The target is a ferritin Dps family protein from Bacteroidota.

Target sequence: MQADIGIPEVQTEKIVDMLHKTLADEHVLLIKTRNYHWNIRSSSFMELHKFYETQYEIITHLIDETAERVTQLGEQAIGTMKEFLSITRLEEGPYHQQQEQQIRQLLHDHEELCKHLRSHVEKSEKYNDPVTTDFLTGVLAQHEKMAWMLRSFLK

Starting minibinder: GLREAFDRLALEFLKFFRENHLDTDEASDVLDVAMDAFEKGPDPLYEAVQQLMDASAGKDDDPNSAAGAVIRFGRAVQKLLREYAAQ

The two are predicted to dock like this:
Amino acid sequence: MQADIGIPEVQTEKIVDMLHKTLADEHVLLIKTRNYHWNIRSSSFMELHKFYETQYEIITHLIDETAERVTQLGEQAIGTMKEFLSITRLEEGPYHQQQEQQIRQLLHDHEELCKHLRSHVEKSEKYNDPVTTDFLTGVLAQHEKMAWMLRSFLK
Amino acid sequence: GLREAFDRLALEFLKFFRENHLDTDEASDVLDVAMDAFEKGPDPLYEAVQQLMDASAGKDDDPNSAAGAVIRFGRAVQKLLREYAAQ
Repeated sequence: MQADIGIPEVQTEKIVDMLHKTLADEHVLLIKTRNYHWNIRSSSFMELHKFYETQYEIITHLIDETAERVTQLGEQAIGTMKEFLSITRLEEGPYHQQQEQQIRQLLHDHEELCKHLRSHVEKSEKYNDPVTTDFLTGVLAQHEKMAWMLRSFLK
Repeated sequence: GLREAFDRLALEFLKFFRENHLDTDEASDVLDVAMDAFEKGPDPLYEAVQQLMDASAGKDDDPNSAAGAVIRFGRAVQKLLREYAAQ
């Protein structure tokens, strides 16, 4: 059923495109974080193994909320790996077993997503959807926090 | 009315980007410029889309490119404005 919540259709479509790009990036980042969770080799294995699990559990929650915001706007959320890979701003891989390489790779991705989310927050202020602006601000805050935690493993 | 006809062109433009796997951020930027100009009136809108078309001219001959789509969108908007001015 189409939503009639006071947002013009053109603006809704622009908002949905931004949410879908975020959703795609979060799926790529989820898989990369799980990859490093599985493949970590470190004298700090137990700590990093649990830390990565905590992070991808946060990302899983953000994924659900992002997809549900699309459907709250009255649109269908995308849900295939092909769709995610076609619009993501992140790159899959690479494989790393070493702690520092894994942390640097994930930190880079979180920081890239922070830049994109900041741009989306700024653009969304024009689209008469303060709920999505607030939501994306919250998503940005979570990625900044995850980036800060990753950065704290590096000197 | 004029706003509804413009919105239809805007939705078709955005849909074209999705269907041809073009960067929808580029489409949204173009639409933001056009819609901001439209808030000032039909003459500013006409001029804004002319500038968008001029910036895209000669960049890519592929009709399915972003540049091609911007030029077609701009032409459609200008045609719409001329038709409404003639009423």

All structures and binding outcomes here are computed, not measured.

The first design substitutes V to A at position 49, in the binder's third helix. It is predicted to engage the target about as strongly as the starting sequence, which remains the incumbent. Neither side chain makes steady contact with the target, so trimming this one plausibly costs the interface nothing.

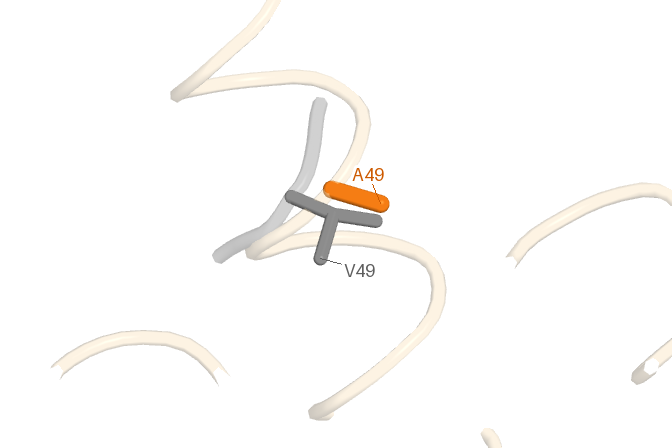
V to A at position 49, with the old side chain gray and the new one orange; target residues, blue in these close-ups, are too distant to be drawn. Each close-up shows one of several predicted models, with close polar atoms joined by dashes; some don't hold up in repeat predictions, and the text doesn't count them.

If the binder is edited by L to V at position 14, in helix 1, it is expected to bind far less strongly. Binder L14 rests against target K14, whereas the valine variant finds no reliable pose. Valine is shorter and less suited to helices, and may fail to reach the lysine's hydrocarbon stem.

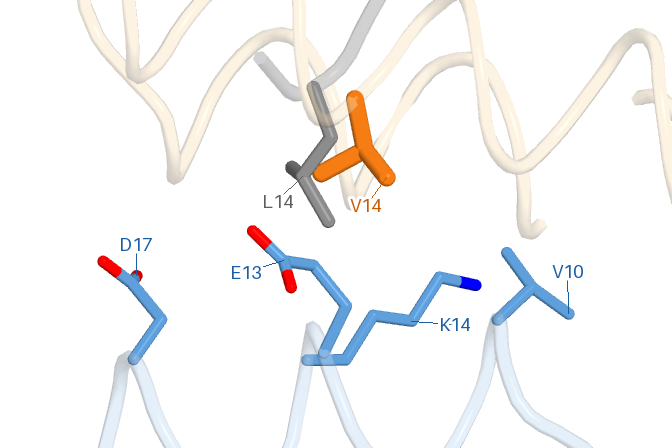
L to V at position 14, with target V10, E13, K14 and D17.

Substituting L to E at position 14 has a strongly negative computed effect on binding. Again no dependable complex emerges. Glutamate could in principle pair with target K14, but target E13 and D17 are also nearby. Both results suggest that leucine's nonpolar bulk matters here.

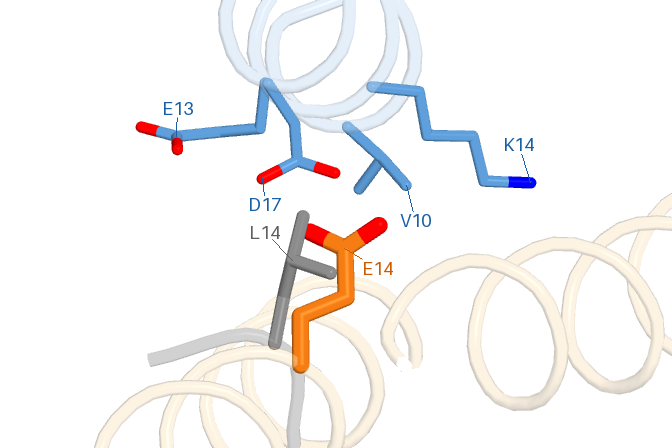
L to E at position 14, with target V10, E13, K14 and D17.

With S to A at position 28, in helix 2, predicted binding comes out stronger, and this design becomes the incumbent. Both residues sit against target K14, and binder D25 gains a backbone hydrogen bond with target K123. Alanine keeps the position small and favors helices, though the nearly unchanged local contacts leave the cause uncertain.

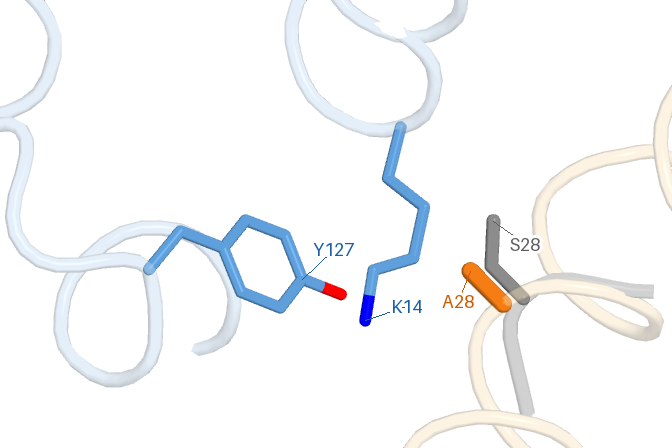
S to A at position 28, with target K14 and Y127.

The variant with A to R at position 10, in helix 1, is predicted to engage the target far less strongly than the incumbent. Binder A10 lies against target V10, and with arginine the binder has no well-defined placement. A long, charged side chain probably cannot fit this close, nonpolar contact.

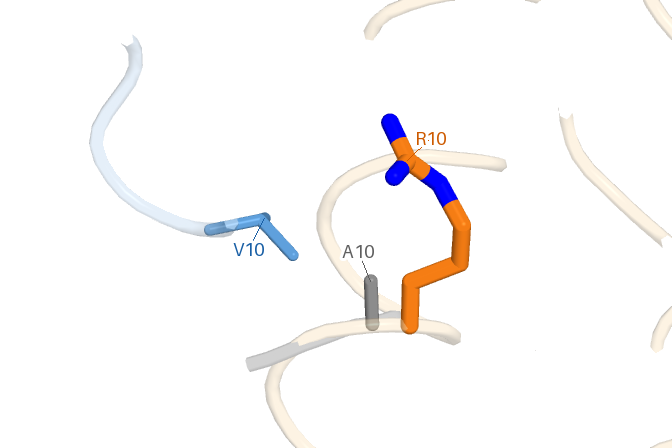
A to R at position 10, with target V10.

Edited by S to A at position 56, the binder is expected to bind about as strongly, and the incumbent stays. This helix 3 position has no lasting contact with the target before or after, consistent with the neutral result.

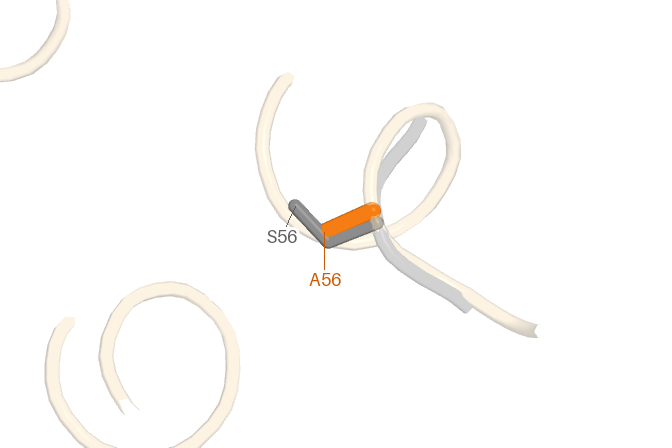
S to A at position 56, with no target residue near enough to draw.

For A to Q at position 28, the computed outcome is sharply negative for binding. Alanine nestles against target K14, but the glutamine variant yields no trustworthy pose. The likely difficulty is finding room for a much longer side chain.

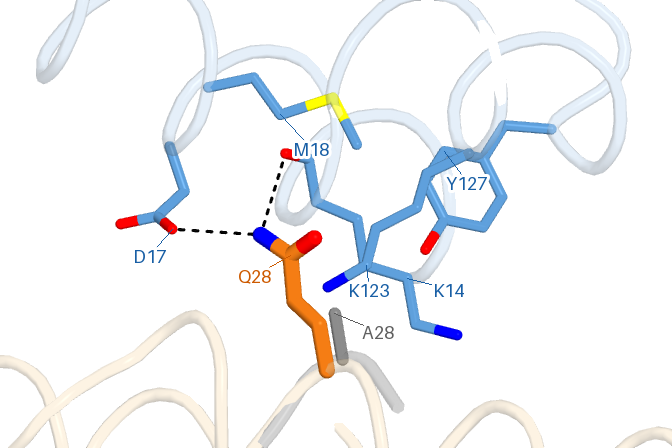
A to Q at position 28, with target K14, D17, M18, K123 and Y127.

With M to E at position 35, in helix 2, modelled binding comes out stronger, and the new incumbent carries A28 and E35. Methionine leaned on target V10; glutamate instead hydrogen-bonds to target Q11 and forms a salt bridge with target K14. Binder D25 also gains a salt bridge with target R89. An acid seems to make better use of these polar neighbors than a hydrophobic side chain does.

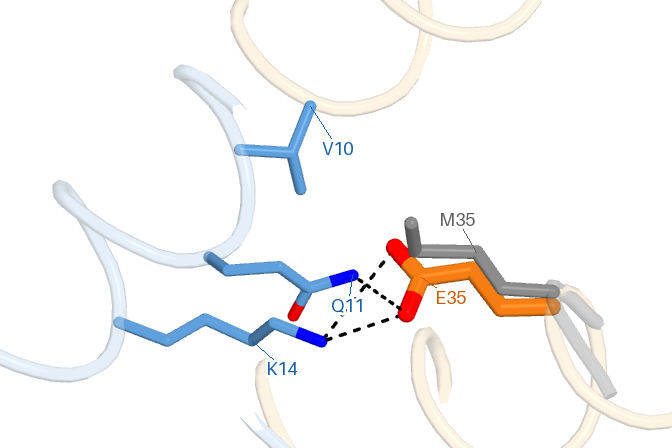
M to E at position 35, with target V10, Q11 and K14.

The design with D to M at position 32, in helix 2, is predicted to engage the target much less strongly. Aspartate forms a salt bridge with target K14 and both touches and hydrogen-bonds to target Y127. Methionine replaces all this with a contact to target K126. Binder D25 also loses its packing against target K21 and its hydrogen bonds with H120 and K123. The carboxylate at 32 appears to anchor this helix.

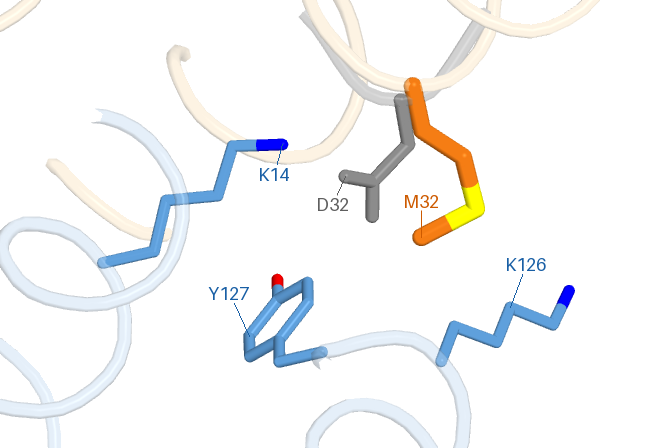
D to M at position 32, with target K14, K126 and Y127.

If the binder is edited back by A to S at position 28, it is expected to bind about as well as the incumbent, which keeps A28. Either residue fits against target K14. Alanine's earlier advantage does not show with E35 present, so small size may matter more than the choice between these two.

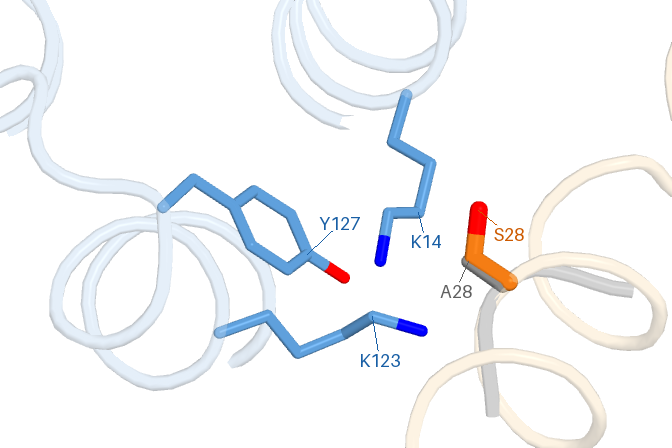
A to S at position 28, with target K14, K123 and Y127.

Substituting R to K at position 3, in helix 1, is computed to be positive for binding, and K3 joins A28 and E35 in the incumbent. Neither residue holds a steady contact with the target. Elsewhere, binder D32 gains a salt bridge with target K123 and a contact with K126, while binder D25 loses its hydrogen bonds with target H120 and K123. Any benefit is presumably indirect, and the contacts do not show how it arises.

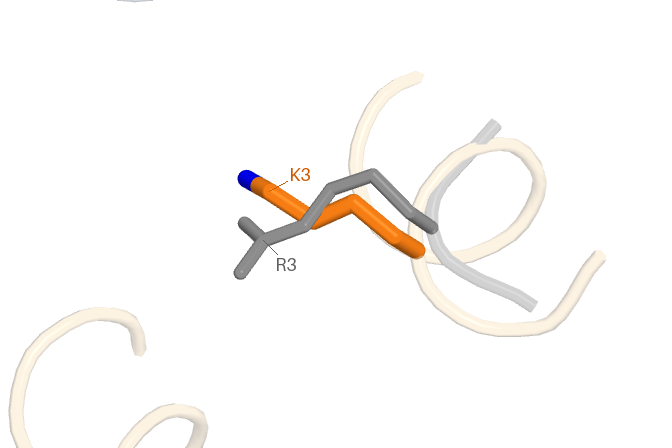
R to K at position 3, with no target residue near enough to draw.

With D to T at position 23, in the loop before helix 2, predicted binding comes out far weaker. The salt bridge with target K21 disappears, and threonine makes no steady contact in its place. Binder T24 gains a hydrogen bond to that lysine, but helix 1 seems to shift: binder L11 loses target E13, and binder L14 moves from target K14 to E13. The loop's charge may help hold the binder in register.

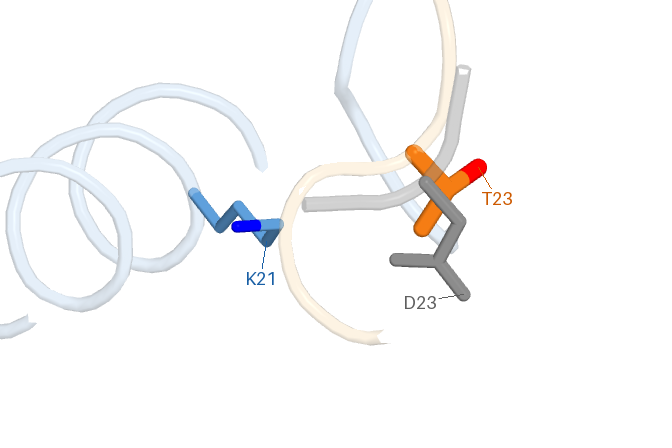
D to T at position 23, with target K21.

The variant with E to D at position 35 is predicted to engage the target far less strongly. The salt bridge with target K14 survives, but the hydrogen bond to target Q11 is lost, and binder D25 regaining one with target H120 does not compensate. Aspartate is one carbon shorter, which suggests that reach matters as well as charge.

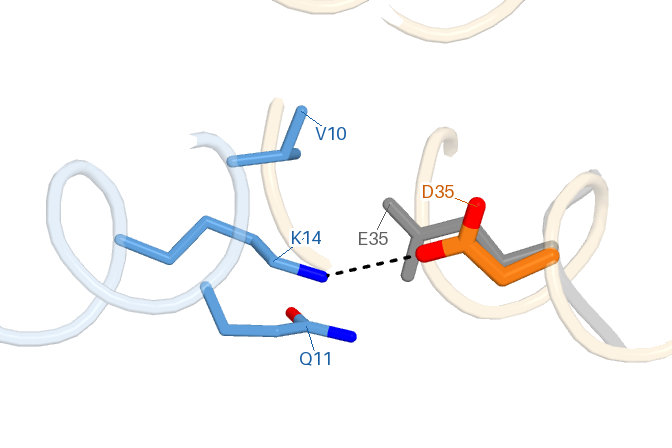
E to D at position 35, with target V10, Q11 and K14.

Edited by T to I at position 24, early in helix 2, the binder is expected to bind much more weakly. Both residues touch target D17, but with isoleucine, binder D25 comes close to that like-charged residue. Binder R18 loses its salt bridge with target D17, and both it and binder L11 stop packing against target E13. The larger, nonpolar side chain probably disturbs this charged network.

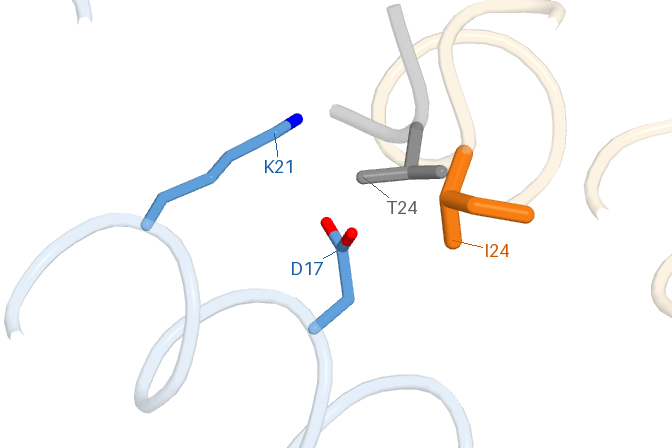
T to I at position 24, with target D17 and K21.

For D to M at position 25, in helix 2, the computed effect on binding is strongly negative. Aspartate lies against target K21 and forms salt bridges with both K21 and R89, while the methionine variant settles into no convincing pose. A neutral side chain cannot supply those charge pairs, which likely explains the loss.

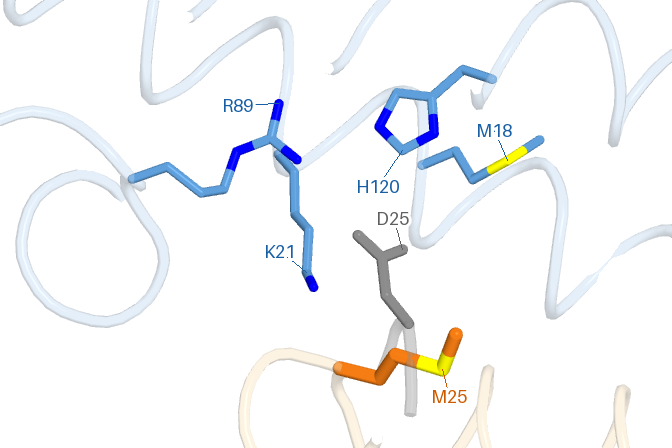
D to M at position 25, laid onto the earlier design's pose, with target M18, K21, R89 and H120.

With A to Q at position 28, now alongside K3 and E35, predicted binding comes out far weaker than for the incumbent. This time there is a pose: glutamine touches target K14 and M18 and hydrogen-bonds to the K14 backbone. Binder T24 gains a hydrogen bond to target K21, and binder L31 reaches target K14. However, binder D32 loses its salt bridge with target K123. The added contacts may come at the cost of how helix 2 is seated.

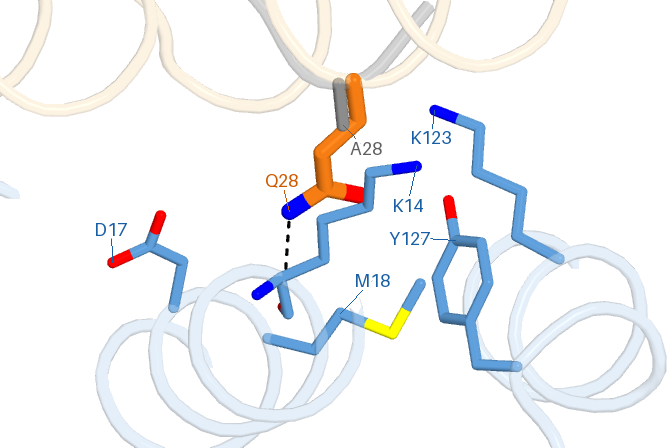
A to Q at position 28, with target K14, D17, M18, K123 and Y127.

The design with L to M at position 11, in helix 1, is predicted to engage the target less strongly, and the incumbent stands. Both side chains lie against target E9, V10 and E13, so the contacts do not explain the drop. Leucine's more rigid, branched shape may simply fit better.

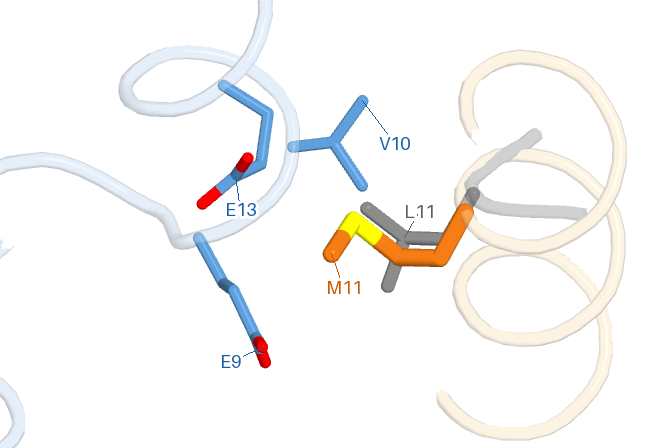
L to M at position 11, with target E9, V10 and E13.

The best design overall carries R to K at position 3, S to A at position 28 and M to E at position 35. It has a confidently modelled interface and is predicted to bind far more strongly than the starting sequence.

Final minibinder: GLKEAFDRLALEFLKFFRENHLDTDEAADVLDVAEDAFEKGPDPLYEAVQQLMDASAGKDDDPNSAAGAVIRFGRAVQKLLREYAAQ

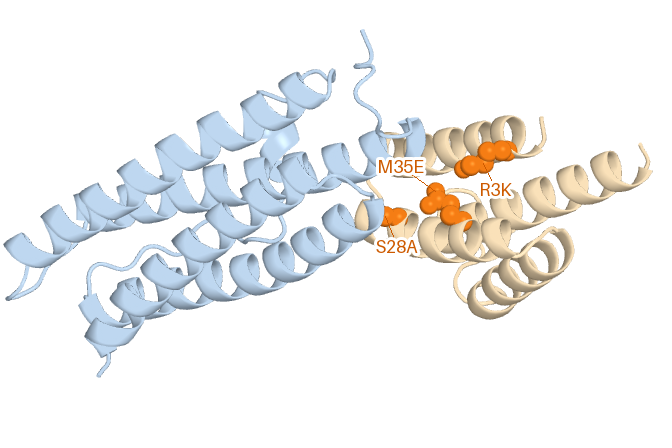
The whole final complex, with the target pale blue, the binder pale orange and the side chains that differ from the start as orange spheres.

Against this target, the predictions favor an acidic face along binder helix 2 and the loop before it. Binder D23 and D25 pair with target K21, and D25 also with R89. Binder D32 engages target K14, K123 and Y127, while E35 has the length to span target Q11 and K14. Binder D29 and D36 add salt bridges with target K123 and K126, though neither was varied.

On helix 1, the predictions favor nonpolar packing: a small residue at 10 against target V10, and leucines at 11 and 14 along the target's E9 to K14 stretch. Binder R18, also untested, pairs with target E13 and D17. Position 28 is best kept small and position 24 as threonine, while lysine at 3 is preferred for unclear reasons. The changes to avoid are neutralizing the acids at 23, 25 or 32, shortening E35, replacing either leucine, and adding bulk at 10, 24 or 28, even where it creates new contacts.